# Designing a minibinder for a putative bacterial flavohemoprotein

Target, a putative flavohemoprotein: MAINTDLIKASAQLIAPLGSKVTEYFYNTMFTDHPEVRKMFPAEMGVQAQRLFDSIVYITSNIDKPDALVPYLQRLGSGHIKFDTRPEHYPIVGNSLMKTLAHFAGPAWTKEMAEAWSEAYNLAASVMIEAASKSMDPARYQPISAK

Starting binder: DDDDDEFFEEMREEFEELAEESGDEELPFIYAYFLSLLFFEFEAGMFLLELEHEQNGGNEEEFEEKKRELREEFKESLRRFIAALREEVEERNQ

Here is the predicted structure of the unmutated complex.
């Protein structure tokens, strides 16, 4: 597990001044891809975008501090109000996030940066997926298809 | 807000019924994806409120009110989501 934490922190600083505009772009991209979903979200997305942006800031600021980061990711994955969140959703979120970062970084979006963010996202997703599976108990070794 | 667990269970059950009624494997997957984003935003918001309170202190009543407001906002988001999903499923089944 070789996350390039210095590169993650440095590249996160490229988007930090933009604030929730980054995450508003993320949501707008998803609504463009799935316009039928727009009515299911509030007309004003500022609050949601700000929360997601603040979450990204927390994750990137603590990317080299597992004592802080892992409990947060576990909470996100295991949360007490879970609907049908599936492991397959995480690659889709990750792809949308990478497109968003590439958009704002522009020419600064290098292959090394894309790889670092992809690896960091995949690690975060794996922590969230593992936490979610433990919350679902009873089959720690048996995903939904094995029962 | 004392009945929050019952409310969330009702929303979950209604989502599952609508997913089954759709008869479309793509529909349940897409909507579950966006529903999970609402959930993650709620958990992130709650965590950040708790972190701020732990780090900066402050009025306990104000803190509890902010958490309650976030919880009610999330409940309204779920109501909106499920109502819109119900309309979509009914339109597809026409």

All structures and binding outcomes here are computed predictions, and none has been measured.

## Variant 1

Should the binder changes F39→Y and E87→D be avoided?

Prediction: Not necessarily; the pair is neutral, so the starting binder remains the working design.

Binder F39 rests against target K82, whereas tyrosine lies against target G79, H80 and F83. Meanwhile, binder R12 loses contact with F83, so gains and losses may cancel. Either acid at binder position 87 only grazes target K39.

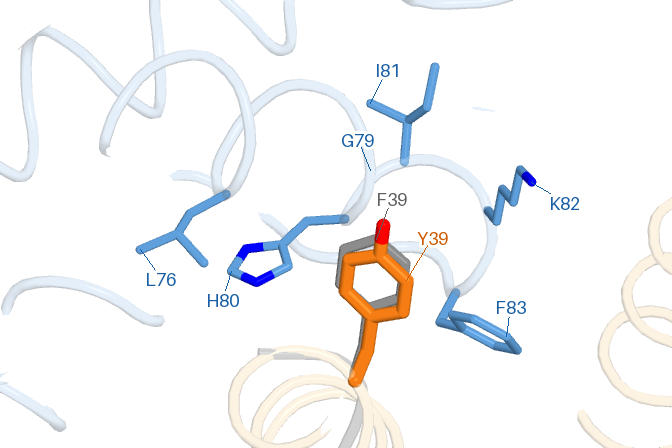
F39→Y beside target G79, H80, K82 and F83, with the old side chain in gray, the new one in orange and target residues in blue. Each close-up shows one of several predicted models, with close polar atoms joined by dashes; the discussion ignores those that don't recur across predictions.

## Variant 2

With F34→Y and A44→Y, in which direction does binding move, if any?

Prediction: Sharply downward, and the working design stays.

Binder Y34 keeps phenylalanine's contacts with target M30, H34, V37 and F41 and adds M40, but brings a hydroxyl into largely nonpolar surroundings. Binder A44 hardly reaches the target, while Y44 presses against target D54, S55, Y58 and Y72 and hydrogen-bonds to the D54 backbone. The binder shifts, and its M11 and R12 leave target F83. Crowding by either tyrosine could be responsible.

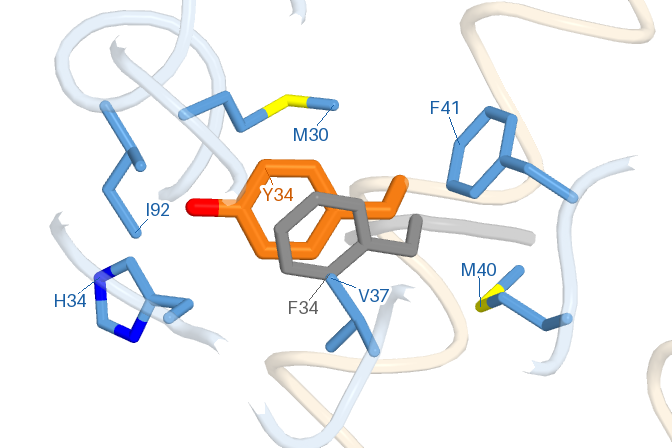
F34→Y among target M30, H34, V37, M40 and F41.

## Variant 3

Are F15→M and F42→W likely to strengthen binding?

Prediction: No, they are probably neutral, and neither is kept.

Neither binder position holds a steady contact with the target before or after, which may explain the tolerance. Elsewhere, binder E87 gains a salt bridge to target K39 and binder L37 meets target F26, while binder M11 leaves target F83.

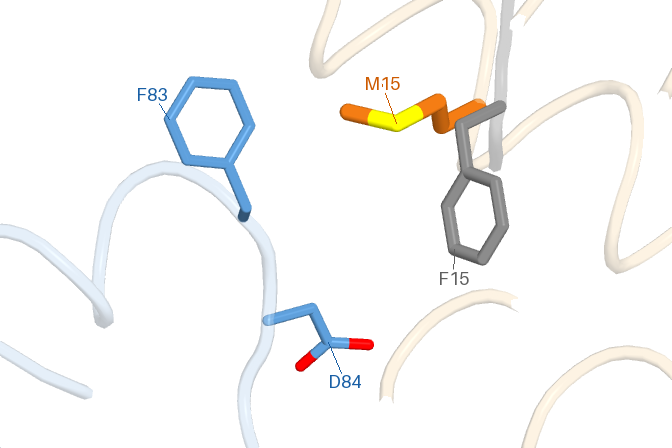
F15→M shown with target F83 and D84.

## Variant 4

Would ordering Y33→A with A44→S give you a better binder than you have now?

Prediction: Yes, a better binder, which becomes the working design.

Binder Y33 lies against target M30, H89, I92 and V93, and alanine retains only H89. At binder position 44, serine turns a marginal contact into a hydrogen bond to target Y72 and packing against Y72 and L76. A small hydroxyl seems well suited there, and removing the ring at 33 may let the helix settle, since binder L37 and F40 now reach target F26 and M128, respectively. Neither change can be credited alone.

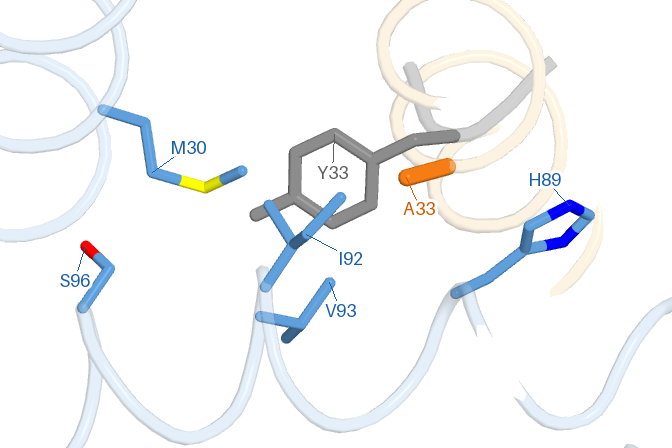
Y33→A beside target M30, H89, I92 and V93.

## Variant 5

What is the expected binding outcome of S36→N, L37→E and F39→D?

Prediction: Probably unchanged binding, so the working design stands.

Binder N36 trades serine's hydrogen bond to target H89 for bonds to target K82 and Y90. Binder E37 largely gives up leucine's packing against target F26, Y27 and M30, a patch ill suited to a charge. Binder D39 leaves target F83 but forms a salt bridge with K82. The new polar contacts may offset the lost packing.

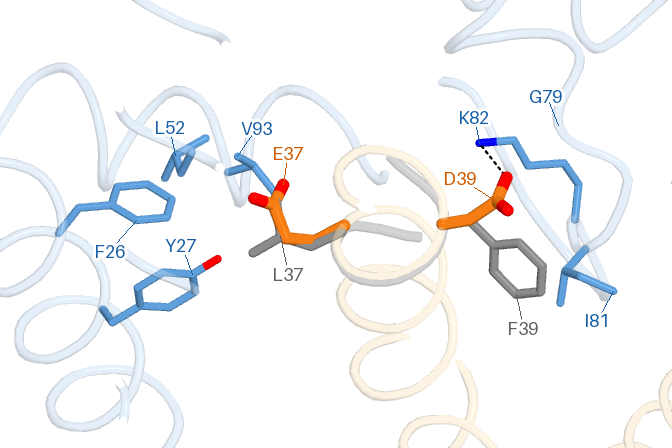
F39→D and L37→E with target F26, Y27, G79, I81 and K82.

## Variant 6

Might the variant with D24→E and L38→E bind the target more poorly?

Prediction: No; binding should be similar. Neither change is carried forward.

Binder position 24 sits in a loop with no lasting target contact. Binder E38 still lies against target F41, as leucine does, and adds a hydrogen bond to target Q48. That partner may make up for placing a charge beside an aromatic ring.

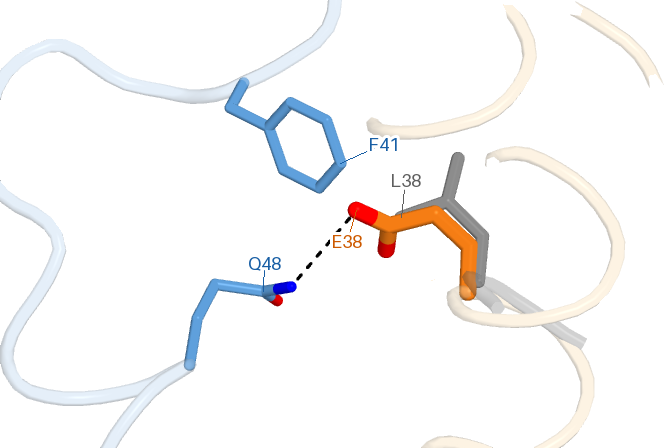
L38→E beside target F41 and Q48.

## Variant 7

Should the combination of F15→Y, E41→K and L85→M be avoided?

Prediction: Yes, binding drops steeply, and the variant is set aside.

Binder E41 hydrogen-bonds to target Y27 and lies against target Q48 and R51. Lysine keeps the packing but loses the bond and puts a positive charge beside R51, a plausible source of repulsion. Binder Y15 gains closer contact with target F83, and binder M85 keeps leucine's contact with target M40. These look milder, though their effects are not separated.

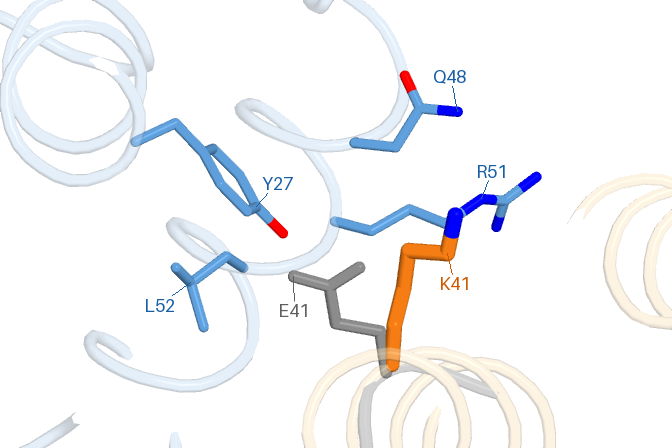
E41→K beside target Y27, Q48, R51 and L52.

## Variant 8

Which way, if any, does binding move with F29→V, S36→R and R71→F?

Prediction: There is no clear movement, and the working design stays.

Binder V29 keeps target E88 as a neighbor but exchanges target I92 and I144 for H89. Binder R36 loses serine's hydrogen bond to H89, instead lying along target T85 and H89 and bonding to the G77 backbone. This site apparently has room for a long side chain. Binder position 71 stays off the interface.

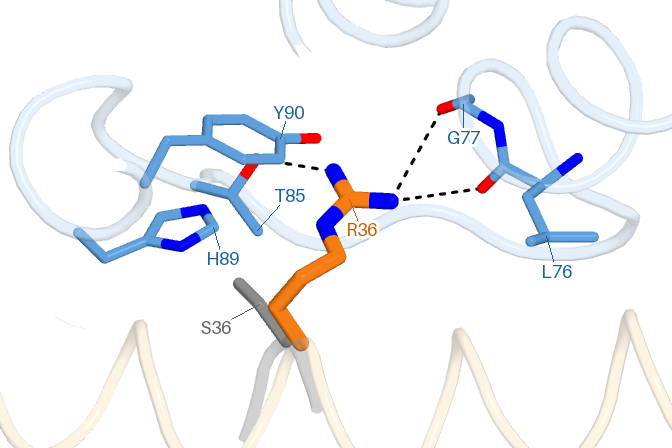
S36→R with target G77, T85, H89 and Y90.

## Variant 9

Is pairing R12→E with F47→Y likely to strengthen binding?

Prediction: No, it is probably neutral, and the pair is not kept.

Binder R12 hydrogen-bonds to the backbone of target K82 but sits near the like-charged target R140. Glutamate forms a salt bridge with R140, yet binder E9 loses its own, so one bridge may simply replace another. Binder Y47 keeps phenylalanine's contacts with target Y72 and R75 but loses Y58.

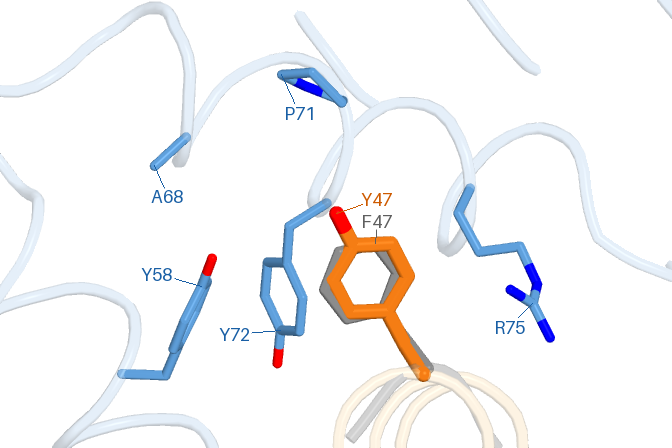
F47→Y among target Y58, Y72 and R75.

## Variant 10

Would ordering E9→D with F29→Y get you a better binder?

Prediction: No, an equivalent one, so the working design stands.

The shorter acid at binder position 9 loses the salt bridge to target R140. Binder Y29 stays against target E88 but moves from target I92 and I144 to R86. Neither the bridge nor that nonpolar packing appears essential.

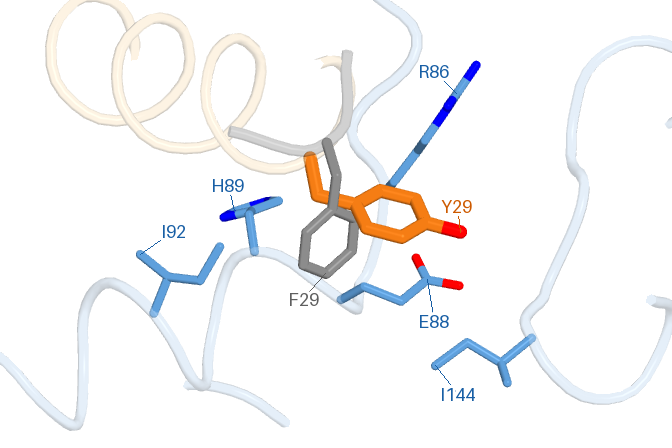
F29→Y with target R86, E88, I92 and I144.

## Variant 11

What binding outcome would you expect from E41→Y and F47→Q?

Prediction: Probably greatly diminished binding, and both changes are dropped.

Binder Y41 trades glutamate's hydrogen bond to target Y27 for one to target R51, while adding bulk. Binder Q47 bonds to the backbone of target Y72 but removes an aromatic ring from among target Y58, Y72 and R75. Binder S44 also loses its hold on Y72. Crowding at 41, poorer packing around 47, or both could explain the decline.

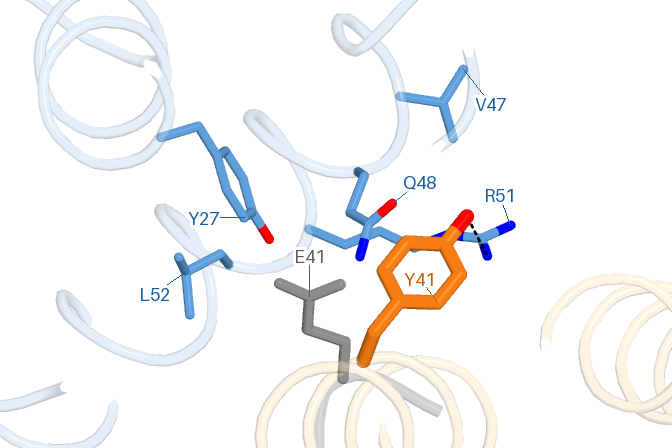
E41→Y beside target Y27, Q48 and R51.

## Variant 12

Might the variant with F39→Y and E41→V be expected to bind more poorly?

Prediction: No; it should bind better, and it becomes the working design.

Binder Y39 adds target G79 and H80 to phenylalanine's contact with F83. Binder V41 gives up the hydrogen bond to target Y27 and nestles against target R51 and L52. A compact nonpolar residue may fit here more easily than a charged or bulky one. F39→Y also appears in the neutral variant 1, which points toward valine, but the different background leaves the credit uncertain.

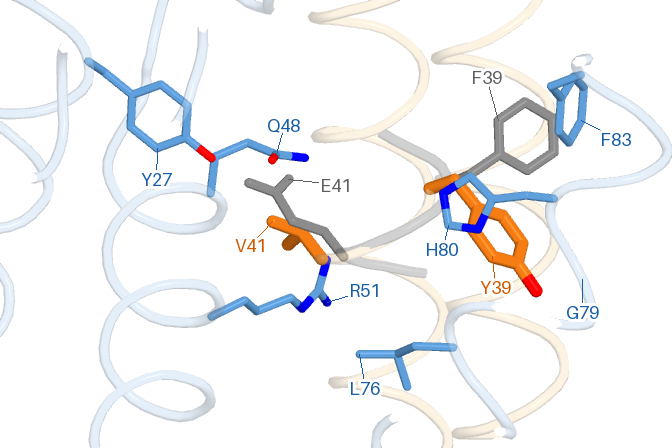
E41→V and F39→Y with target Y27, R51, G79, H80 and F83.

## Variant 13

Should R12→V with L37→H be avoided?

Prediction: Not necessarily; the effect is neutral, and the working design stays.

Binder V12 moves from target K82 to F83 and removes the positive charge near target R140. Binder H37 keeps target F26 and Y27, loses M30, adds F41, L52 and V93, and hydrogen-bonds to Y27. The cost of burying a polar ring may cancel those gains.

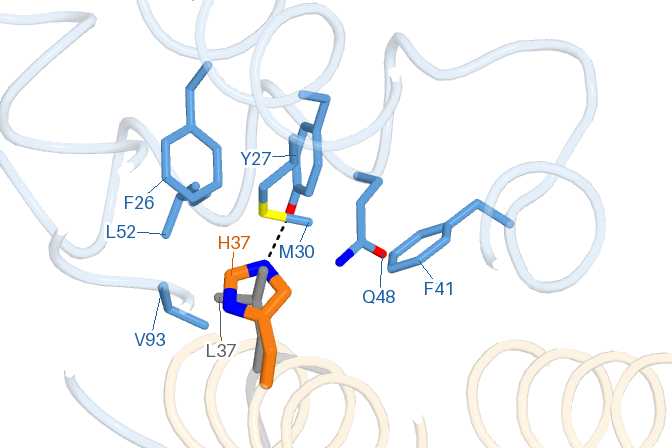
L37→H among target F26, Y27, F41, L52 and V93.

## Variant 14

For R12→D, L27→I and E50→Q together, what is the direction of any change in binding?

Prediction: Downward; binding deteriorates, and none is kept.

Binder E50 forms a salt bridge with target R75, which neutral glutamine cannot replace, and binder E43 also loses packing against R75. Binder D12 only brushes target K82, where arginine rests, and binder I27 loses a faint contact with target E36. The weakened hold on R75 is a plausible cause, though it is not isolated.

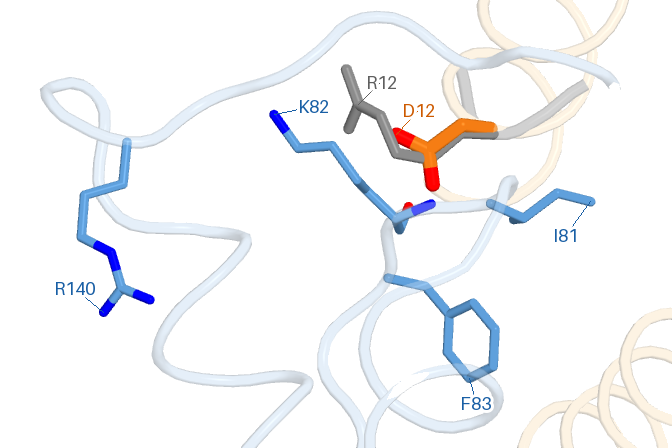
R12→D with target K82, F83 and R140.

## Variant 15

Are E73→K and F74→K likely to strengthen binding?

Prediction: No, they probably weaken it severely, and the working design stands.

In the working design, binder E73 forms a salt bridge with target R51 and binder F74 touches target F83. The variant cannot be placed reliably on the target, so its contacts are unknown. Lysine at 73 could repel R51, while losing the ring at 74 could disturb the interface or the binder's fold.

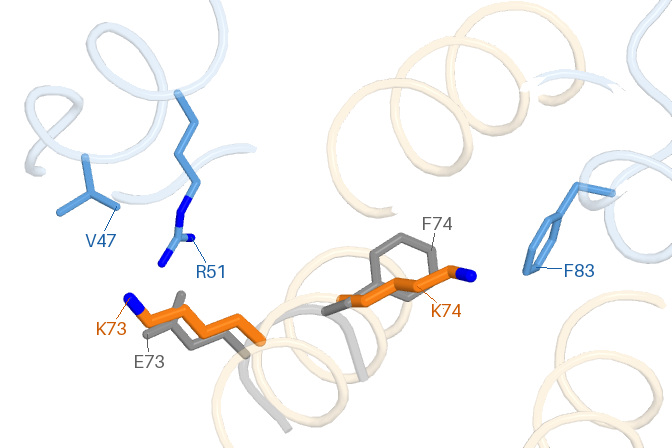
E73→K and F74→K, with the variant laid onto the earlier design's pose, beside target V47, R51 and F83.

## Variant 16

Would ordering R12→Y with L27→Y improve on the binder you have?

Prediction: No, it should be equivalent, and neither change is adopted.

Binder Y12 keeps arginine's contact with target K82 and adds target F83 and Y141. Binder Y27 loses leucine's light touch on target E36, and binder E87 loses its salt bridge to target K39. The extra aromatic contact seems to bring little net benefit.

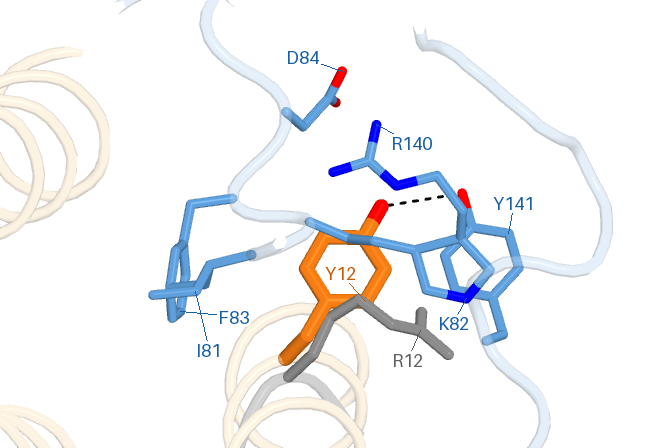
R12→Y beside target K82, F83, R140 and Y141.

## Variant 17

What is the expected outcome of F34→M, S36→M and E73→D?

Prediction: Probably improved binding, making this the working design.

Binder M34 retains target M30, V37, M40 and F41 while releasing H34 and I92. Binder M36 replaces serine's hydrogen bond to target T85 with packing against target T85, H89, Y90 and V93. Binder D73 preserves the salt bridge to target R51. Flexible methionine may fill space that serine leaves empty, although any of the three changes could contribute.

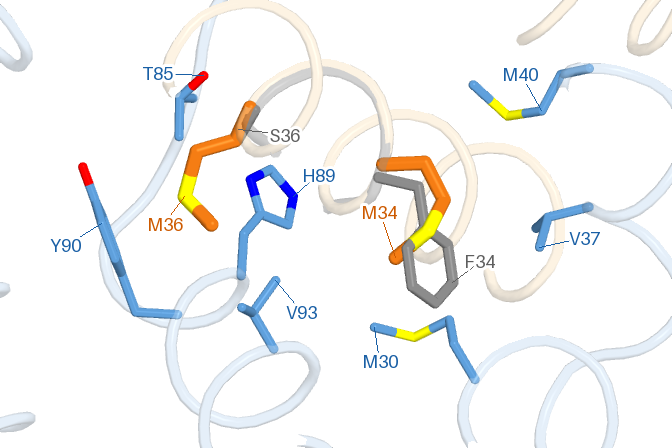
F34→M and S36→M with target M30, V37, M40, T85, H89, Y90 and V93.

## What the predictions favor

Variant 17 is the best design overall and is predicted to bind far better than the start. It carries Y33→A, F34→M, S36→M, F39→Y, E41→V, A44→S and E73→D.

Final binder: DDDDDEFFEEMREEFEELAEESGDEELPFIYAAMLMLLYFVFESGMFLLELEHEQNGGNEEEFEEKKRELREDFKESLRRFIAALREEVEERNQ

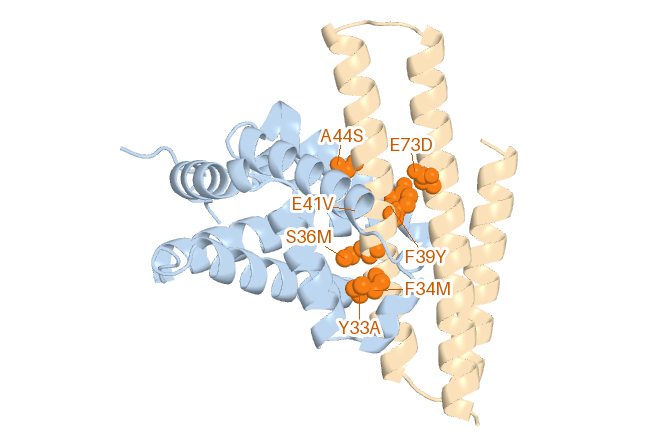
The final complex, with the target in pale blue, the binder in pale orange and side chains that differ from the start as orange spheres.

The binder's second helix carries most of the modelled interface. Because changes come in groups, preferences at single positions are inferences. The predictions favor small residues at binder positions 33, 41 and 44: alanine, nonpolar valine and a serine that hydrogen-bonds to target Y72. They favor flexible nonpolar side chains at 34 and 36, and the best design keeps aromatic rings at 39, 40 and 47.

Around this core, the predictions favor binder acids at 43 and 50 facing target R75, and at 73 facing target R51. Binder positions 12, 29 and 37 tolerate varied side chains without a predicted gain. The combinations to avoid put lysine near target R51, put tyrosine at binder position 34, 41 or 44, remove the acid at 50, or strip the ring from 47 or 74.